The target, a phage integrase SAM-like domain-containing protein from Clostridium luticellarii (possibly one domain of it): MVKKGRKTGYSIGIVKKEKLLFKGLCVIYFKKCEANGISEYTIRGYKNVLKYFLKFEKNDELYCKEININMFEDFKLYLKHERKVKDITVNSYIRKLTPMLTYGMQLGYIERFPYSYVKRQEVYKDIYTDKELLILLKRS

The starting nanobody: QVQLVESGGGLVQAGGSLRLSCAASGFTASSYATYWYRQAPGKEREWVAAIRRTRGSIEYADSVKGRFTISRDNAKNTVYLQMNSLKPEDTAVYYCYVYVGGDYWGQGTQVTVSA

Here is the predicted structure of the unmutated complex.
Amino acid sequence: MVKKGRKTGYSIGIVKKEKLLFKGLCVIYFKKCEANGISEYTIRGYKNVLKYFLKFEKNDELYCKEININMFEDFKLYLKHERKVKDITVNSYIRKLTPMLTYGMQLGYIERFPYSYVKRQEVYKDIYTDKELLILLKRS
Amino acid sequence: QVQLVESGGGLVQAGGSLRLSCAASGFTASSYATYWYRQAPGKEREWVAAIRRTRGSIEYADSVKGRFTISRDNAKNTVYLQMNSLKPEDTAVYYCYVYVGGDYWGQGTQVTVSA
């Protein structure tokens, strides 16, 4: 029997782990969130941070396997330098990004790495002014 | 192992030009974002420019846009900062920085712009 030439590591009809786009992973994650009763407001927040993350990489075709701690740390600097957002806003974006990254890590598409946050100099975590709380609440 | 070495600083008159180099070793510079920062005496270190890994995405601080150009020579594993139309307020120690599993800074190179 003549053996057919087969491409190493390819499986027809199944997306290989090393070829899953991060955008694709996140779409699946959003559907999981909807099924679990997560609010549309929260999911819109995830979608917005995904947009900024892909814009930072200038790559809508970013593969999950490309995401690592170096890219994560660079995104924090992008937010600070190019988007010129306050440290509390940087950390808010990171808190919305990490559920999507953690989902990819749990499924084995993204290699695990620790998260870190930008130190907040002027605002303690459990103390917000009434103005800051109103801004957060109006984001619905 | 991971090391950054800046060079090319010096004394120059206002309106002049300098080119700084950041020679990288222990990692492939094109695979990581490289940042230039500067620090004048008595001031906080401030970001100047960045060149990112993919497609050479490039960003500048507002104070240097149109005057400074960041670039990378992959064959030499070196990042450059071309500084034109220099002003006295550009006087500072210039540092390159990379995150490669940790924070890495070069030793810095002094740029002095006389009026």

The site is mostly helical. Target N70 meets binder Y32, Y99 and the backbone of G101. Target D74 and L77 lie against binder Y35, and target H81 against framework residues Y37 and W47. The binder's CDR2 loop faces target F56, Y78 and the acidic E57 and E82. Numbering is sequential along each chain, with no antibody scheme.

All structures and outcomes are computed rather than measured, and shifts in binding reflect how a structure prediction model rates each interface. Each trial changes the reference, the best binder so far.

Trial 1 changes G to Y at position 101, and predicted binding is stronger. The glycine in CDR3 offers only a backbone hydrogen bond to target N70. Tyrosine keeps it, adds a side-chain hydrogen bond to N70 and rests against target I69 and N70. A ring with a polar tip seems to suit these neighbors, one nonpolar and one polar. The variant becomes the reference.

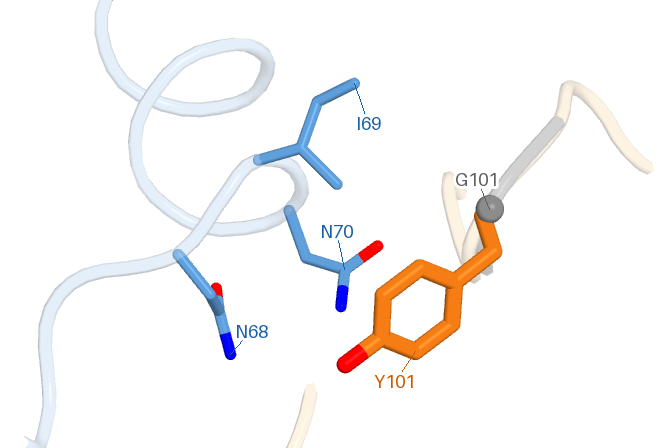
G to Y at position 101 beside target N68, I69 and N70, with the old side chain gray, the new one orange and target residues blue. Each close-up shows one of several predicted models, with close polar atoms joined by dashes; the description keeps to bonds found in a majority of the models.

Trial 2 changes T to R at position 54 and D to H at position 103, and computed binding goes up. In CDR2, a hydrogen bond to the backbone of target E57 gives way to a salt bridge with target E66. Binder H103 grazes target E73, where the aspartate has no steady contact. Both changes make the binder less negative near an acidic surface, which may explain the gain, and both carry forward.

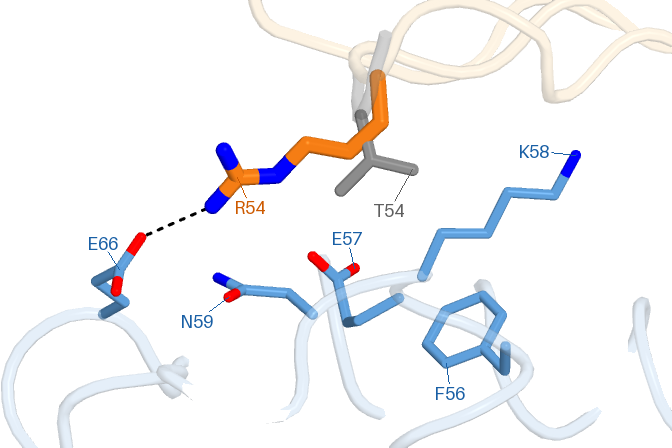
T to R at position 54, near target E57, N59 and E66.

Trial 3 pairs Y to H at position 99 with Y to G at position 101. The predicted effect is strongly negative. Binder Y99 lies against target I69, N70 and E73, whereas histidine keeps E73 and hydrogen-bonds to N70 but loses I69. Glycine retains only its backbone bond. Taking both rings off I69 is a likely cost.

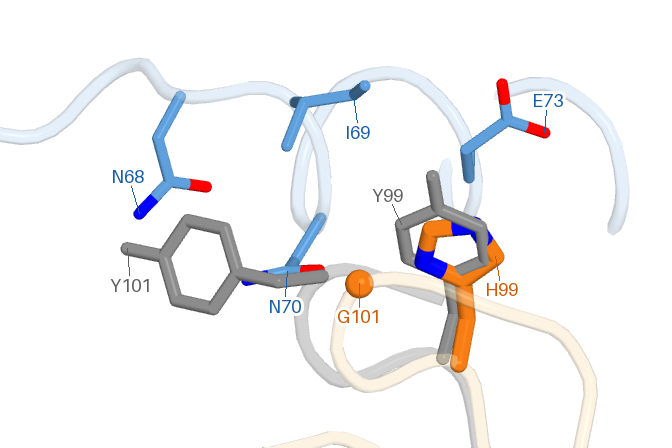
Y to H at position 99 and Y to G at position 101, with target I69, N70 and E73.

Trial 4, R to S at position 54 with Y to G at position 101, is predicted to weaken binding. The salt bridge to target E66 disappears, as do the ring's contacts with target I69 and N70, and the binder shifts. The missing tyrosine could account for this, given trial 1, but the serine's share is unknown.

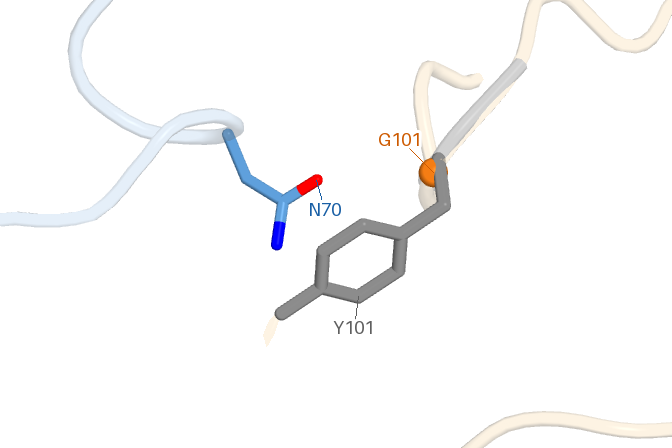
Y to G at position 101 near target N70, with the old binder laid onto the new pose.

Trial 5 changes R to N at position 52 and Y to W at position 99, and computed binding drops sharply. In the reference, binder R52 lies along target F56 and Y78 and pairs with E82. Asparagine probably lacks the reach for this, and tryptophan may be too bulky beside target N70. The variant cannot be placed with confidence, so its contacts are unknown.

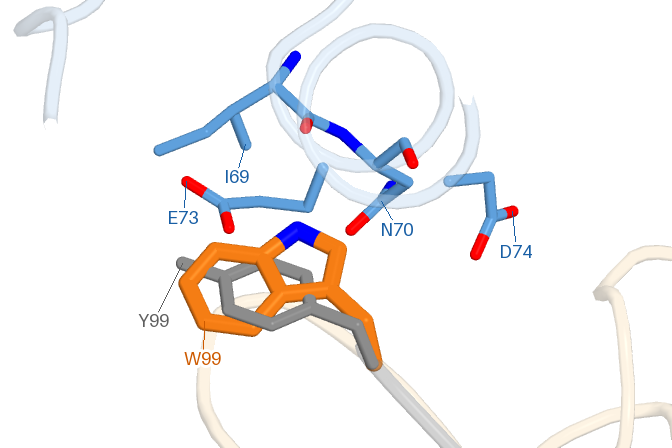
Y to W at position 99, laid onto the earlier pose beside target I69, N70, E73 and D74.

Trial 6, R to Q at position 53, is expected to hurt. The reference arginine forms salt bridges with target E57 and E66, while glutamine only brushes target D74. Binder Y35 also stops packing against D74, and binder G56 loses its backbone bond to target K58. This single change suggests that the acidic pair favors a positive partner here.

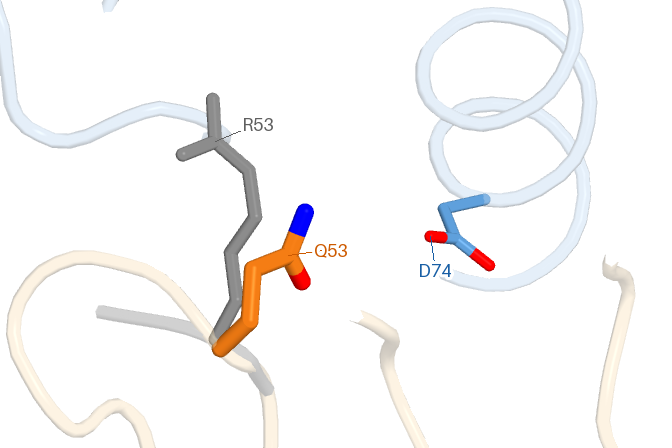
R to Q at position 53 near target D74, with the old binder laid onto the new pose.

Trial 7 combines Y to E at position 99 with V to A at position 100, and predicted binding is much weaker. No reliable pose emerges. Binder V100 hardly meets target N70, so suspicion falls on trading the Y99 ring for a negative charge near target E73, although the valine could also support the loop.

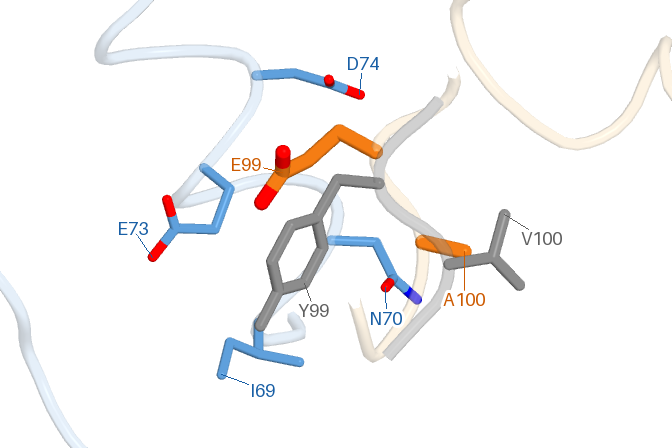
Y to E at position 99 and V to A at position 100, laid onto the earlier pose by target I69, N70 and E73.

Trial 8 changes Y to W at position 97, with a large negative predicted effect. Either ring sits against target L77, and binder R52 even gains packing and a salt bridge with target D74. The contacts do not explain the loss.

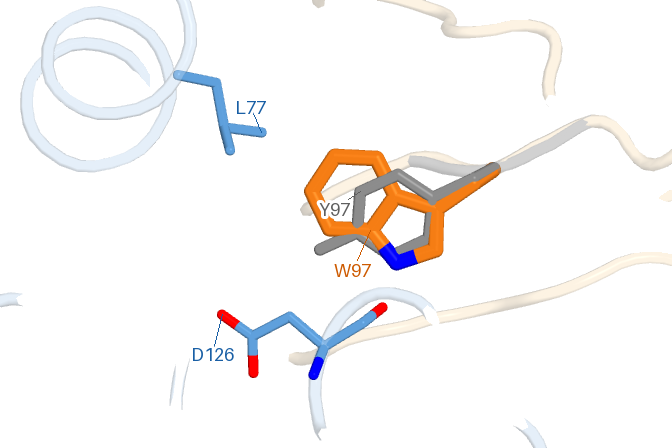
Y to W at position 97 with target L77 and D126, the old binder laid onto the new pose.

Trial 9 changes R to I at position 53 and Y to G at position 101, and computed binding goes far down. Isoleucine finds no steady partner in place of the salt bridges to target E57 and E66, and glycine only skims target N70. Loosening two loops together plausibly accounts for the drop.

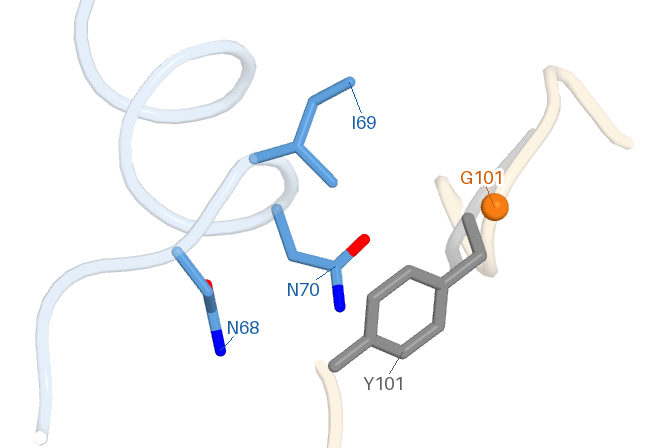
Y to G at position 101, with target N68, I69 and N70.

Trial 10, I to T at position 58 with E to P at position 59, is predicted to strengthen binding. Neither residue at 58 contacts the target steadily. Binder E59 holds its negative charge close to target E82, and proline keeps that contact without the charge. Relief of repulsion is the likely reason, though neither change is tested alone. This variant becomes the reference.

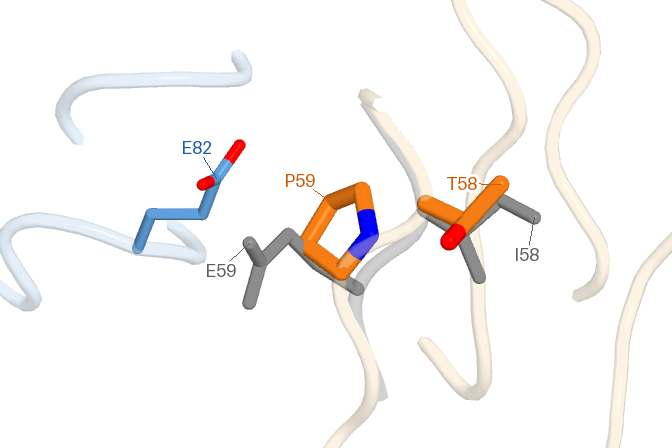
I to T at position 58 and E to P at position 59, with target E82.

Trial 11 changes Y to R at position 99 and is expected to hurt badly. The tyrosine covers target I69, N70 and E73, while the arginine variant has no dependable placement. A positive charge near E73 apparently cannot replace the fit of the ring.

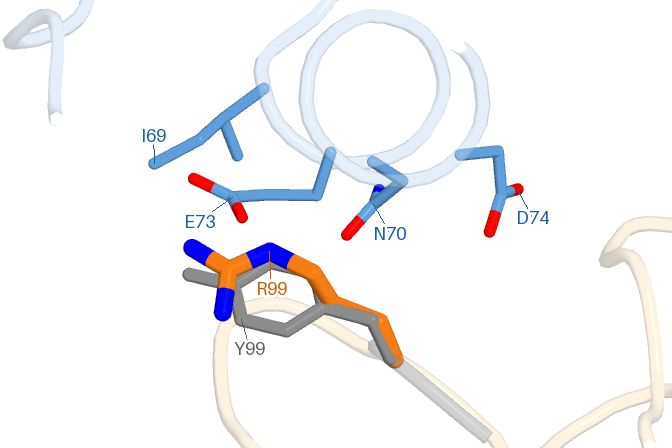
Y to R at position 99, laid onto the earlier pose beside target I69, N70, E73 and D74.

Trial 12 changes Y to F at position 101, and predicted binding is weaker. Phenylalanine keeps the contact with target I69 and the backbone bond to target N70, but loses the side-chain bond and packing with N70. The pose moves, and binder Y35 no longer packs against target D74. Only a hydroxyl is removed, so its hydrogen bond appears to matter.

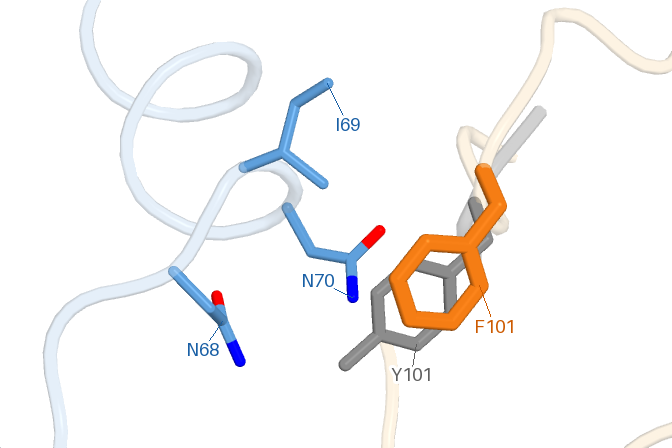
Y to F at position 101, with target N68, I69 and N70.

Trial 13 repeats R to I at position 53 and Y to G at position 101 on the current reference. The predicted effect is negative. Position 53 again loses target E57 and E66, and glycine scarcely reaches target N70. The binder shifts, and its R54 leaves target N59. The drop is smaller than in trial 9, for reasons the contacts leave open.

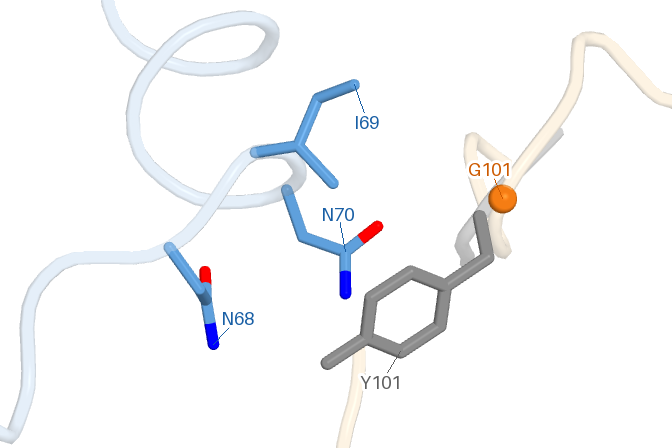
Y to G at position 101, beside target N68, I69 and N70.

Trial 14 changes Y to H at position 32 and R to N at position 54, and computed binding is about level. In CDR1, histidine keeps the packing against target N70 and adds a hydrogen bond. Asparagine gives up the arginine's contacts, by now salt bridges to target E57 and E66 and packing against N59. The pose shifts, costing hydrogen bonds from binder G56 to target K58 and binder Y101 to target N70. Either histidine offsets these losses or R54 matters less than its contacts suggest. The reference stays.

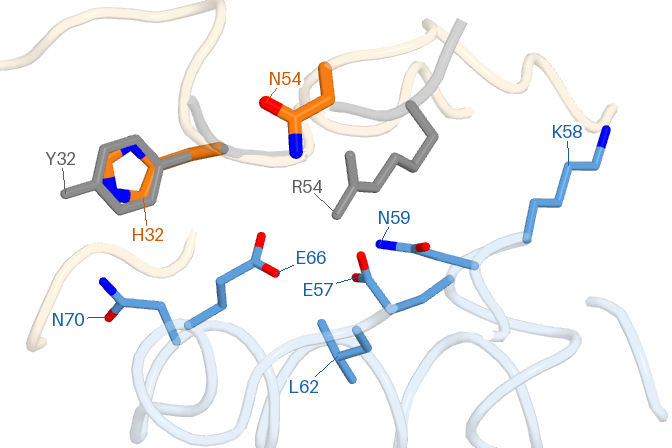
Y to H at position 32 and R to N at position 54, with target E57, N59, E66 and N70.

Trial 15, Y to L at position 35 with R to V at position 52, is predicted to weaken binding greatly. Binder Y35 hydrogen-bonds to target D74 and lies against L77, while binder R52 spans target F56, Y78 and E82. Smaller nonpolar residues can supply neither the hydrogen bond nor the salt bridge, which may be why the pose becomes uncertain.

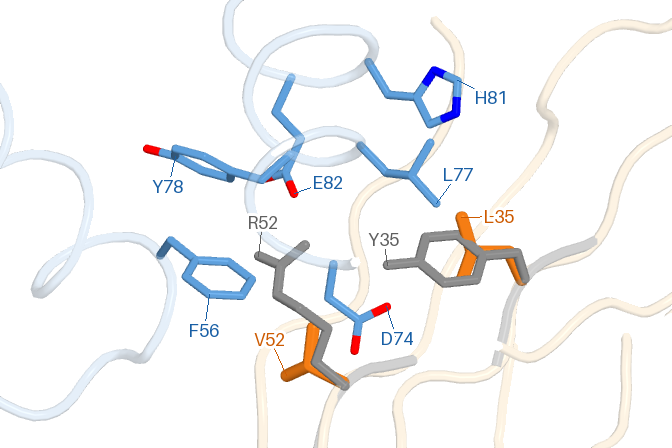
Y to L at position 35 and R to V at position 52, laid onto the earlier pose by target F56, D74, L77, Y78 and E82.

Trial 16 changes Y to L at position 32 and V to I at position 100, and computed binding goes down. Leucine only brushes target N70 and D74, where the tyrosine rests against N70. Isoleucine stays as marginal as valine, and binder Y101 loses its side-chain bond to N70. A looser fit around N70 is the probable cause.

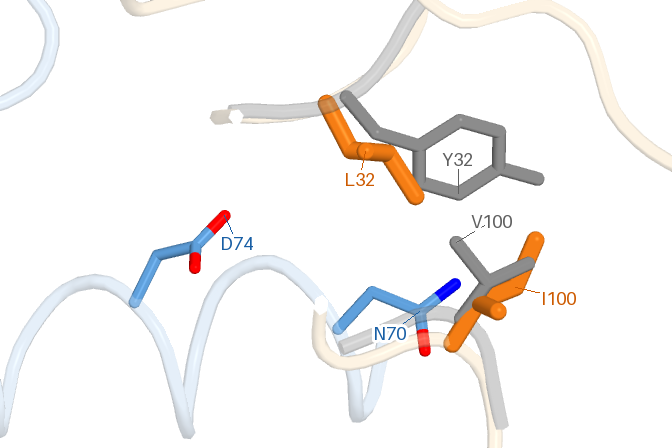
Y to L at position 32 and V to I at position 100, with target N70 and D74.

The best design comes from trial 10 and carries R54, T58, P59, Y101 and H103. Its interface is confidently modelled, and predicted binding is much stronger than at the start.

The final sequence: QVQLVESGGGLVQAGGSLRLSCAASGFTASSYATYWYRQAPGKEREWVAAIRRRRGSTPYADSVKGRFTISRDNAKNTVYLQMNSLKPEDTAVYYCYVYVYGHYWGQGTQVTVSA

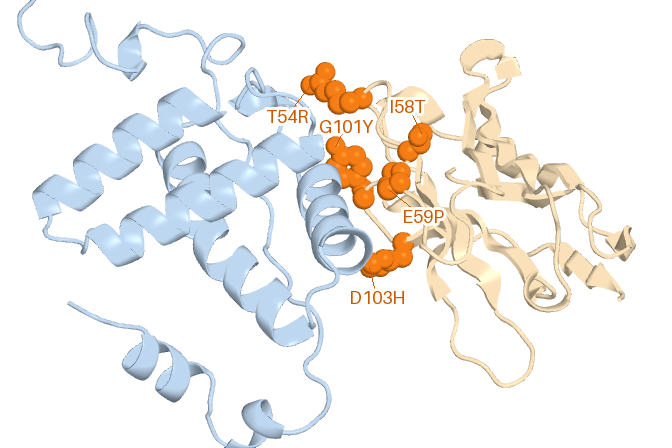
The whole final complex, target pale blue and binder pale orange, with side chains that differ from the start as orange spheres.

Against this target, the predictions favor tyrosines at binder positions 99 and 101, covering target I69 and N70, with the hydroxyl at 101 intact. They favor arginine at 53 facing target E57 and E66, while the case for another at 54 is less certain. On the evidence of paired changes only, they also favor Y35 against target D74 and L77, R52 across target F56, Y78 and E82, a ring at 32, and an uncharged residue such as proline at 59. The framework contacts, binder Y37 and W47 with target H81 and binder D62 with target K84, persist but are untested. The changes to avoid, by these predictions, are replacing Y99 or Y101, removing the charge at 53, enlarging Y97 to tryptophan and, probably, placing an acidic side chain beside target E82.